Engineer: How does a small protein grip a surface where exposed leucines sit among serines, with aromatic loops alongside? The target is an N-terminal E2 ubiquitin-conjugating enzyme, and the binder has 67 residues.

Target sequence: MAARYTRRLQKELGEIQRAAPAGLEIGEVTNLEHWTIGVLGAKDTLYEGEKFQLHFKFPTQYPLEAPEVTFVGNHIPMHPHIYSNGHICLSILYDGWSPVLSVQSVCLSILSMLSSSPVKERPADNDTYVKNAKGRSPKDTKWWFHDDKV

Starting binder: QRREEIYRSKAKVYFERDGRLYYATFELRRIGGRTINTIYFYNEDDELVGTLEIELPSPSERRRRRQ

This is the structural model for those sequences.
Amino acid sequence: MAARYTRRLQKELGEIQRAAPAGLEIGEVTNLEHWTIGVLGAKDTLYEGEKFQLHFKFPTQYPLEAPEVTFVGNHIPMHPHIYSNGHICLSILYDGWSPVLSVQSVCLSILSMLSSSPVKERPADNDTYVKNAKGRSPKDTKWWFHDDKV
Amino acid sequence: QRREEIYRSKAKVYFERDGRLYYATFELRRIGGRTINTIYFYNEDDELVGTLEIELPSPSERRRRRQ
Repeated sequence: MAARYTRRLQKELGEIQRAAPAGLEIGEVTNLEHWTIGVLGAKDTLYEGEKFQLHFKFPTQYPLEAPEVTFVGNHIPMHPHIYSNGHICLSILYDGWSPVLSVQSVCLSILSMLSSSPVKERPADNDTYVKNAKGRSPKDTKWWFHDDKV
Repeated sequence: QRREEIYRSKAKVYFERDGRLYYATFELRRIGGRTINTIYFYNEDDELVGTLEIELPSPSERRRRRQ
């Protein structure tokens, strides 16, 4: 692991362990390449009191390359942009990534998508997507961010 | 012609930065088929100190086959 990569991850880990946003929880990290972060659904949302688990995998080019981020475990949030296999349809995880973003930024963005949802449902193409994904990384998906034609 | 739908969450997510308390609030907008979340950051005096706009993409694979 390059020294700059390791130093960046150690810095981010220290910051989030010291001052995680409310509703986020990170435990002991024994492998800097893989983090599990607990997410508690915010008060006054459809997800109030629900607990979810996020898994972060950091590629060697991080932070120039986005981390791979998925929901894992037995409880995947029901959301129009979250697939039942845990894949997350969120621009900053893919083409919208910028090296100035951080693990904290990603977690806040995920809390944003959960907290602002007016409905609990799967994406319309959930079954087809999950079947075709076959355990591939969500970073292999070509996400469409809508054409601008109206 | 273009419709805008706005959903504002009642949730506030508190966090610390540099020993100071902040909170984030959240908004969802749908415009022309795009879905955009905006995170608004406020300080303890309820003053807006930052924003972050995030797009929630549609799955593109079903659309790619129409070429």

Analyst: Every structure and change in binding here comes from computation, not measurement. The binder's strands lie across the target helix bearing L108, S112 and S115. Its last strand and tail run past target S91 toward W144.

Engineer: What's the likely effect of the binder edits K10M/Y14F/E27R?

Analyst: A predicted loss in binding, so the start remains the running best. K10 and E27 only graze the target, and Y14 bonds to target A22 through its backbone, which phenylalanine could also do. The variant has no reliable pose, and the old contacts don't explain why.

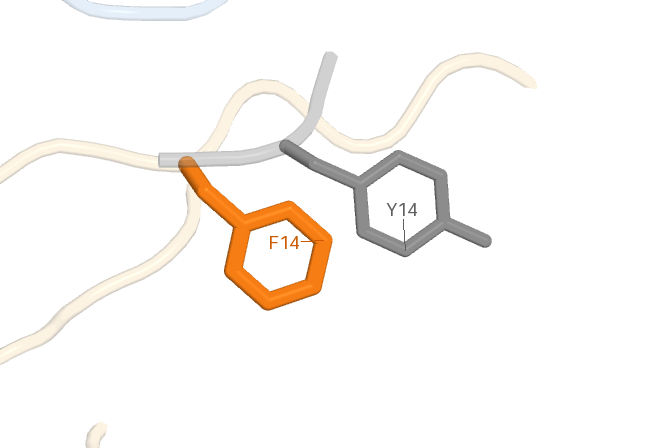
Y14F, with no target residue near enough to draw; close-ups show old side chains in gray, new ones in orange and target residues in blue. Only one of the repeated predictions is pictured each time, with dashes for its possible hydrogen bonds; only those that persist from model to model count as bonds in the text.

Engineer: Is Q1L/S9K/F26Q affinity-enhancing, affinity-reducing or neutral?

Analyst: Strongly affinity-reducing, by prediction. Q1 has no steady contact, but S9 hydrogen-bonds to the backbone of target S115, and F26 rests on target S112 and S115. The variant's placement is uncertain. Losing the hydroxyl or the ring could be responsible.

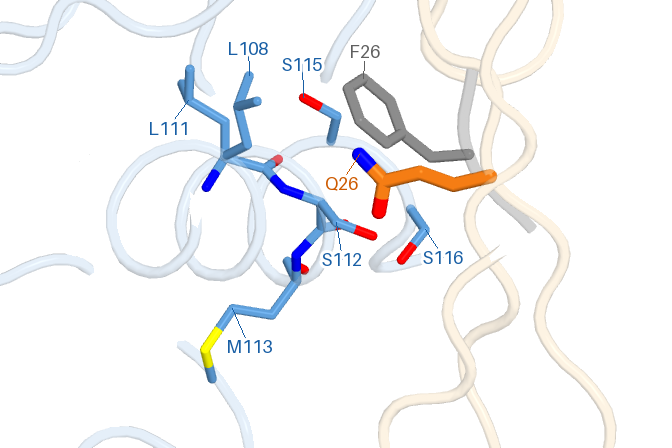
F26Q, laid onto the earlier design's pose, with target L111, S112 and S115.

Engineer: Is the effect of S9L alone positive, negative or null?

Analyst: Negative in the prediction, again without a dependable pose. Leucine cannot supply serine's side-chain hydrogen bond to target S115, which suggests that this bond helps seat the loop.

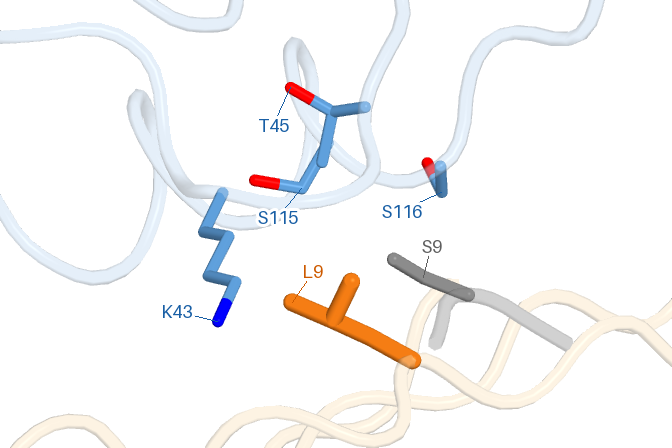
S9L beside target K43, T45, S115 and S116.

Engineer: What is P57L likely to do?

Analyst: It is expected to improve binding, and it becomes the running best. In the binder's tail, proline packs against target C89, L90, W143 and F145. Leucine keeps the C89 and F145 contacts and the backbone bond to target H81, and adds a backbone bond with C89. Proline has no amide hydrogen to donate, so supplying one plausibly helps. Binder L52 also gains target L101, while binder L56 loses target L90.

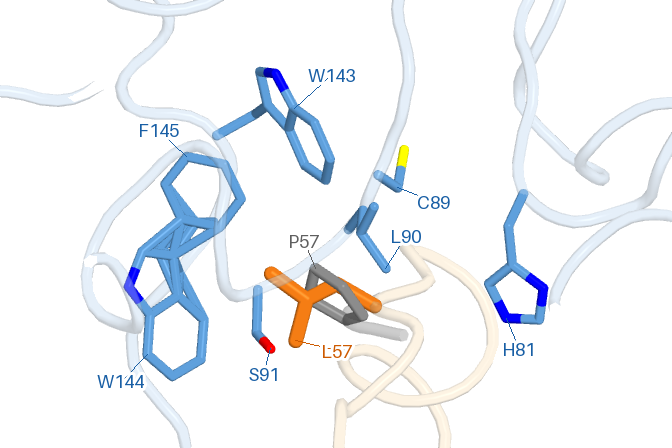
P57L among target H81, C89, L90 and F145.

Engineer: How would you categorise L57Q?

Analyst: As predicted to reduce affinity, so leucine stays. Glutamine reaches target W143 and bonds to the backbone of target W144, but the backbone bond with C89 disappears. An amide hydrogen is apparently not enough; a nonpolar side chain may settle better among these rings.

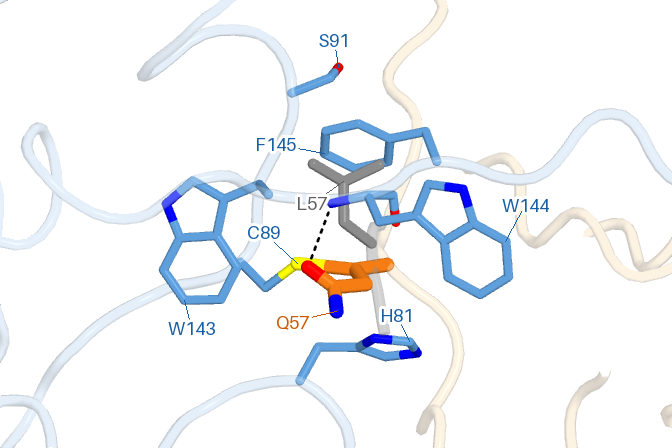
L57Q near target C89, W143, W144 and F145.

Engineer: Is V13A/F15L/F26W positive, negative or null for affinity?

Analyst: The prediction is strongly negative. V13 covers target L108 and L111, F15 covers target P21 and L108, and F26 lies along the same helix. Two shrink and one grows, and no trustworthy pose emerges. The nonpolar fit probably suffers, though no single edit can be blamed.

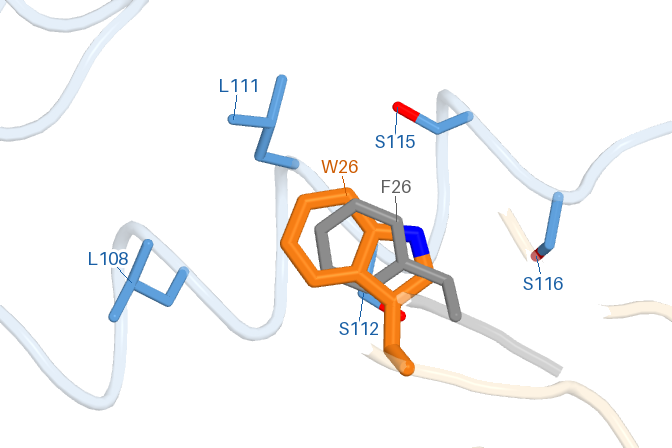
F26W with target L108, L111, S112 and S115.

Engineer: What's the likely effect of S9D/E16I/F26L?

Analyst: Binding is predicted to be weaker. Aspartate loses the bond to target S115, isoleucine keeps target A19 but cannot form the salt bridge with target R18, and leucine touches target S112 without S115. The pose shifts, breaking binder Y14's backbone bond to target A22, although binder R63 gains a bond to target F145.

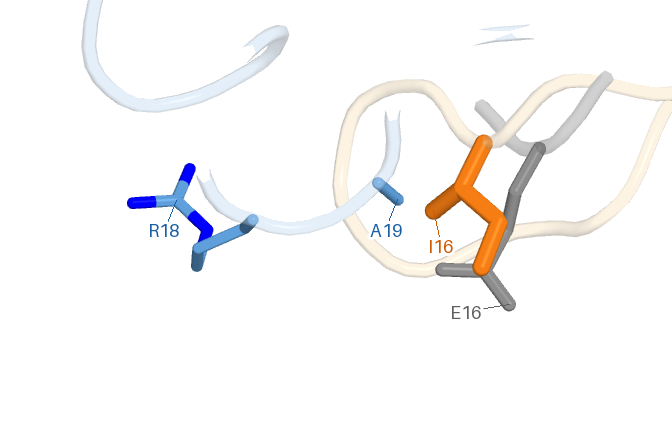
E16I beside target R18 and A19.

Engineer: Which category fits V13G/F41V?

Analyst: Affinity-reducing, with a large predicted loss. Glycine scarcely reaches target L108 and L111, which V13 covers, and valine loses F41's faint contact with L108. Binder A24 and F26 now touch L108, but seemingly cannot replace the missing nonpolar bulk.

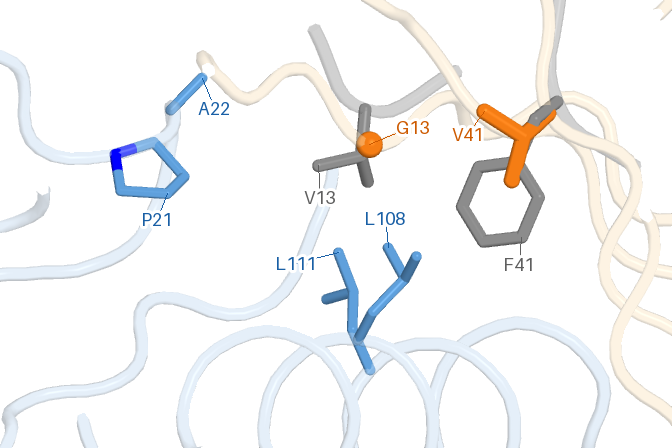
V13G/F41V with target P21, A22, L108 and L111.

Engineer: Positive, negative or null for I54R/R63H?

Analyst: Negative, as modelled. Position 63 has no steady contact either way. I54 packs against target L90, I92 and S109; arginine adds a hydrogen bond to S109 but gives up L90, and binder L52 loses target L101. A long, charged side chain probably suits this greasy patch poorly.

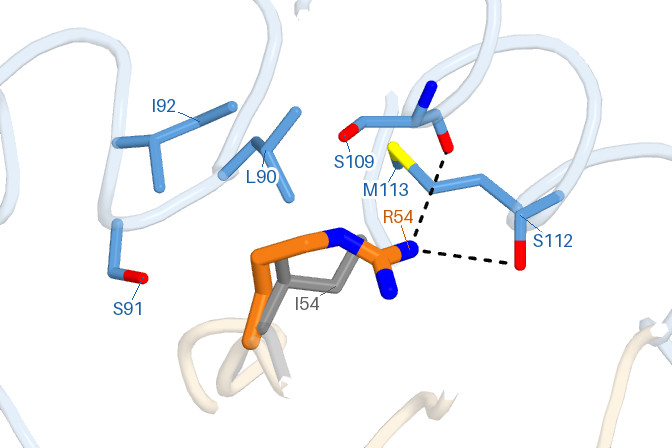
I54R near target L90, I92 and S109.

Engineer: What should I expect from L28F/L52V?

Analyst: A large predicted loss in binding. Phenylalanine packs against target S116 and P118, where L28 only brushes S116. But valine at 52 no longer reaches target L101, and binder I39 loses target S109. Those losses may outweigh the ring's new contacts.

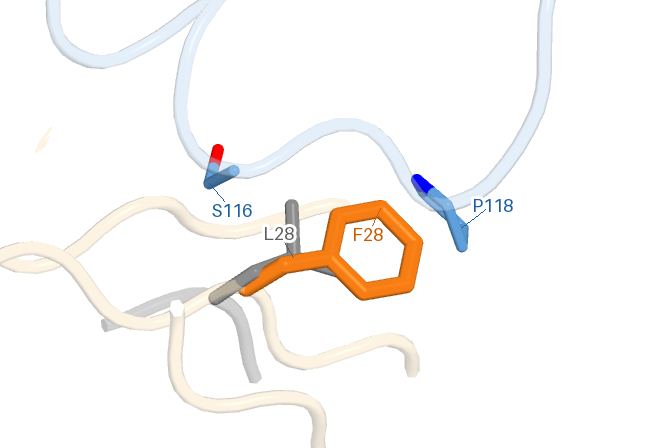
L28F beside target S116 and P118.

Engineer: Does S9Q/F26Y enhance affinity, reduce it or leave it alone?

Analyst: It is predicted to reduce it sharply, with no convincing pose. Both originals contact target S115. Glutamine may be too long to reproduce serine's bond, and tyrosine's hydroxyl may not fit against the helix.

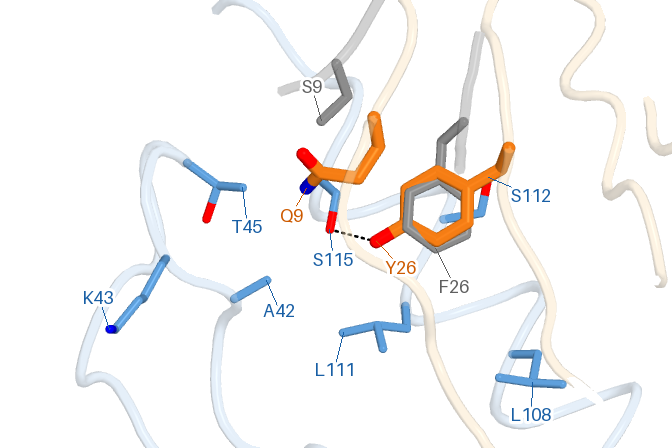
F26Y/S9Q with target K43, L111, S112 and S115.

Engineer: Is V13T positive, negative or null?

Analyst: The computed effect is negative. Threonine has nearly valine's shape, yet makes only glancing contact with target L108 and L111. Swapping one methyl for a hydroxyl is the sole change, so this spot appears to need nonpolar character.

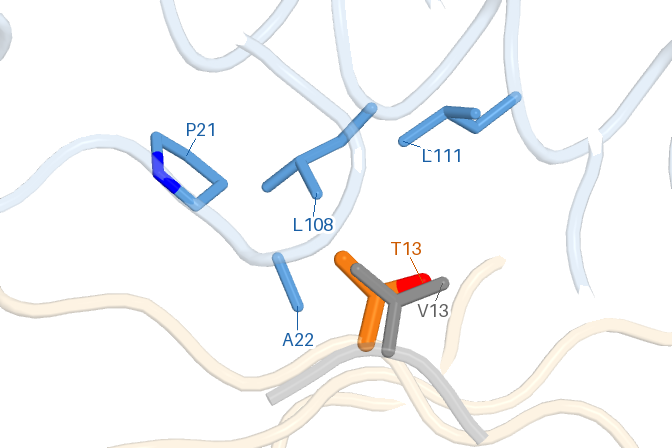
V13T among target P21, A22, L108 and L111.

Engineer: What's the likely effect of L28R/I54V?

Analyst: A large predicted gain in binding, making this the running best. Arginine extends past leucine's light touch to pack against target S116 and P118. Valine keeps target L90 and I92 while releasing S109, and binder R62 packs against target D125. Phenylalanine at 28 makes the same contacts in a losing variant, so reach alone doesn't explain the gain, and neither edit is isolated.

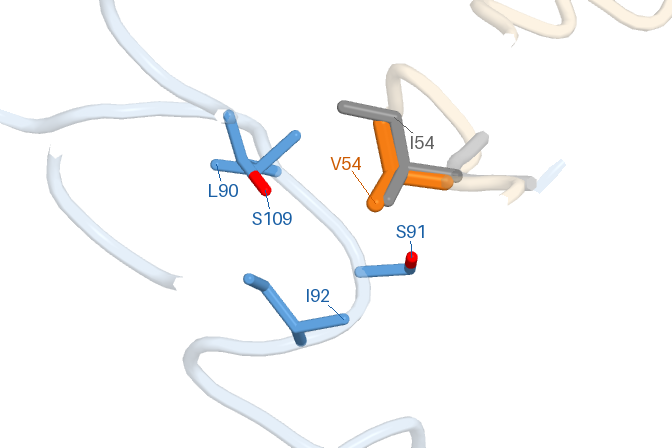
I54V with target L90, S91, I92 and S109.

Engineer: Categorise F26H for me.

Analyst: Strongly affinity-reducing in the model. Histidine keeps target S112 and S115 and even hydrogen-bonds to S112, but loses phenylalanine's contact with target L111. Binder F41 also leaves target L108. The site seems to favor a nonpolar ring despite the surrounding serines.

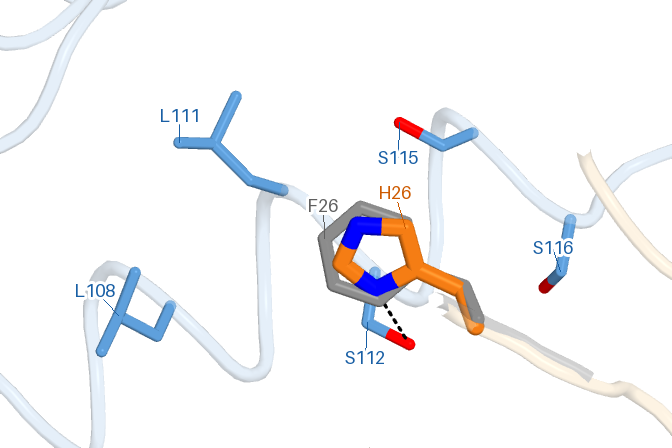
F26H against target L108, L111, S112 and S115.

Engineer: And I39K: positive, negative or null?

Analyst: Predicted to be strongly negative. I39 sits against target S109 and S112. Lysine keeps both, touches target L108 and bonds to S109, but three binder neighbors lose target contacts: N37 with S112, F41 with L108 and L52 with L101. Accommodating a long, charged chain probably disturbs the interface around it.

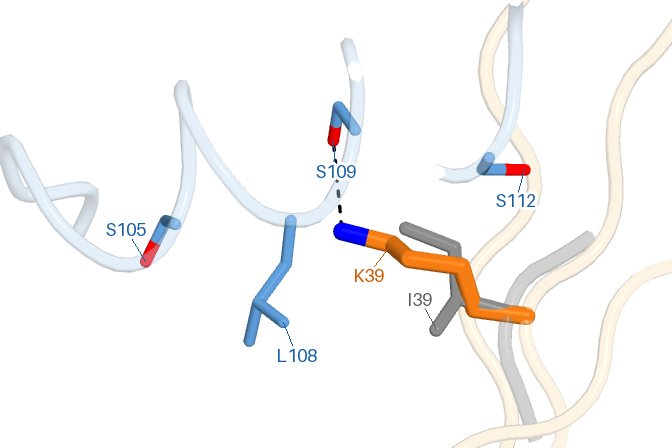
I39K near target S105, L108, S109 and S112.

Engineer: What is S9L likely to do on the present running best?

Analyst: It is expected to weaken binding. This time there is a pose to inspect: leucine still touches target S115 but loses the hydrogen bond and the contact with target S116. Binder D18 also sits near the like-charged target E15. That supports a role for serine's hydroxyl.

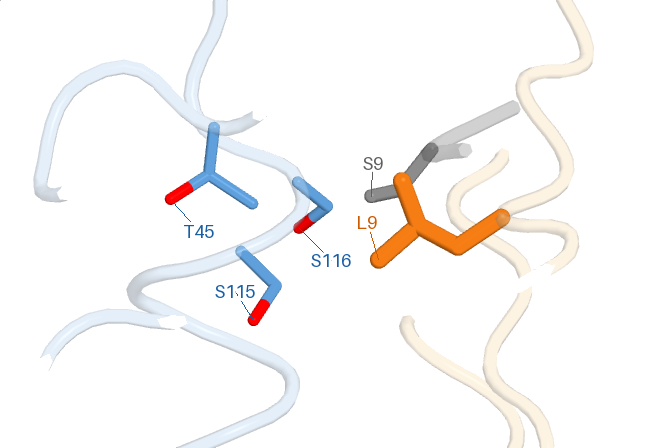
S9L beside target T45, S115 and S116.

Engineer: Where do you class R28V/P59V/E61L?

Analyst: As affinity-reducing, by a wide predicted margin. Valine at 28 keeps target S116 but falls short of P118. Valine at 59 retains proline's contacts with target Y83, Y129 and W143 and adds T141, while position 61 has no steady contact in either form. Binder R62 loses target D125. Shortening residue 28 is one plausible cause.

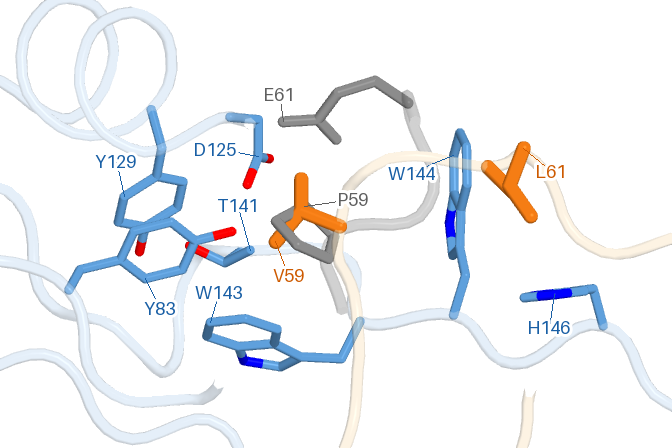
P59V/E61L with target Y83, Y129, T141 and W143.

Engineer: Is A11V/S58T/P59A positive, negative or null?

Analyst: Positive, by prediction, and it becomes the running best. Valine turns alanine's marginal contacts into packing against target A42 and S115. Threonine keeps the backbone bond with target W144 and adds packing against W144 and H146. Alanine keeps the three aromatic contacts and gains a backbone bond to target Y83. Binder E16 regains its salt bridge with target R18, though binder S9 and R62 lose some packing. Any of the three edits could contribute.

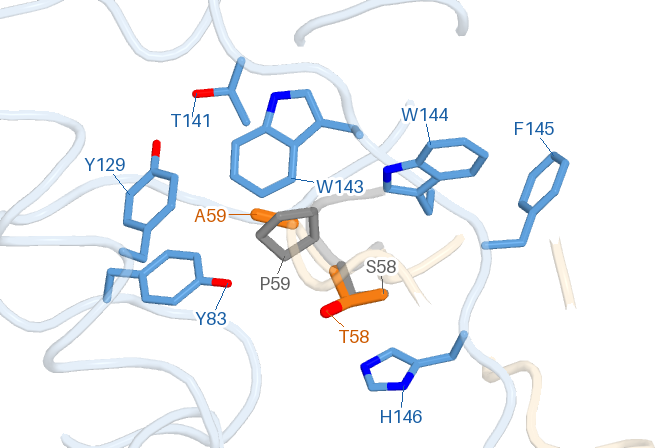
P59A/S58T among target Y83, Y129, W143, W144 and H146.

Engineer: Which design is best overall?

Analyst: That last variant, which carries A11V/L28R/I54V/P57L/S58T/P59A. It is predicted to bind far better than the start, with a confidently modelled interface.

Final binder: QRREEIYRSKVKVYFERDGRLYYATFERRRIGGRTINTIYFYNEDDELVGTLEVELLTASERRRRRQ

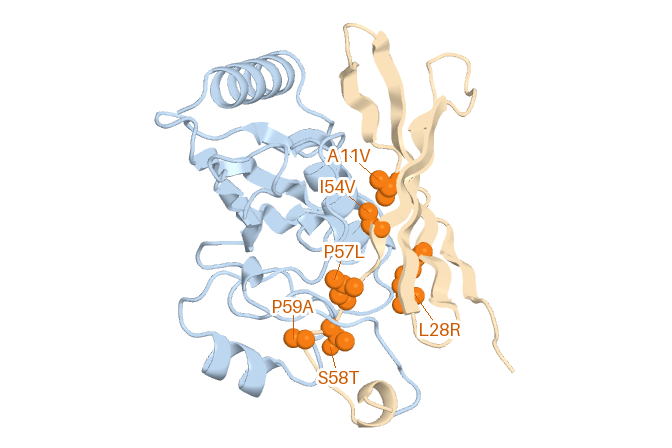
The final complex, with the target pale blue, the binder pale orange and side chains that differ from the start as orange spheres.

Engineer: So what does this target want from a binder?

Analyst: The predictions favor nonpolar cover along the target helix from L108 to S115, supplied by binder V13, F15, F26 and I39, with serine at 9 bonding to the backbone of S115. They also favor leucine at 57, where the binder's backbone pairs with target C89, between the backbone bonds of binder E55 to target S91 and binder T58 to target W144.

With less certainty, because the edits come in groups, they favor leucine at 52 to reach target L101, a compact nonpolar residue at 54 against target L90 and I92, and arginine at 28 to reach target P118. The same caution applies to valine at 11, threonine at 58 and alanine at 59.

They disfavor replacing serine at 9, shrinking residue 13, and putting polar or charged groups at the packing positions. At binder positions 26, 39, 54 and 57, variants that gain a side-chain hydrogen bond while losing existing contacts are all predicted to bind less well.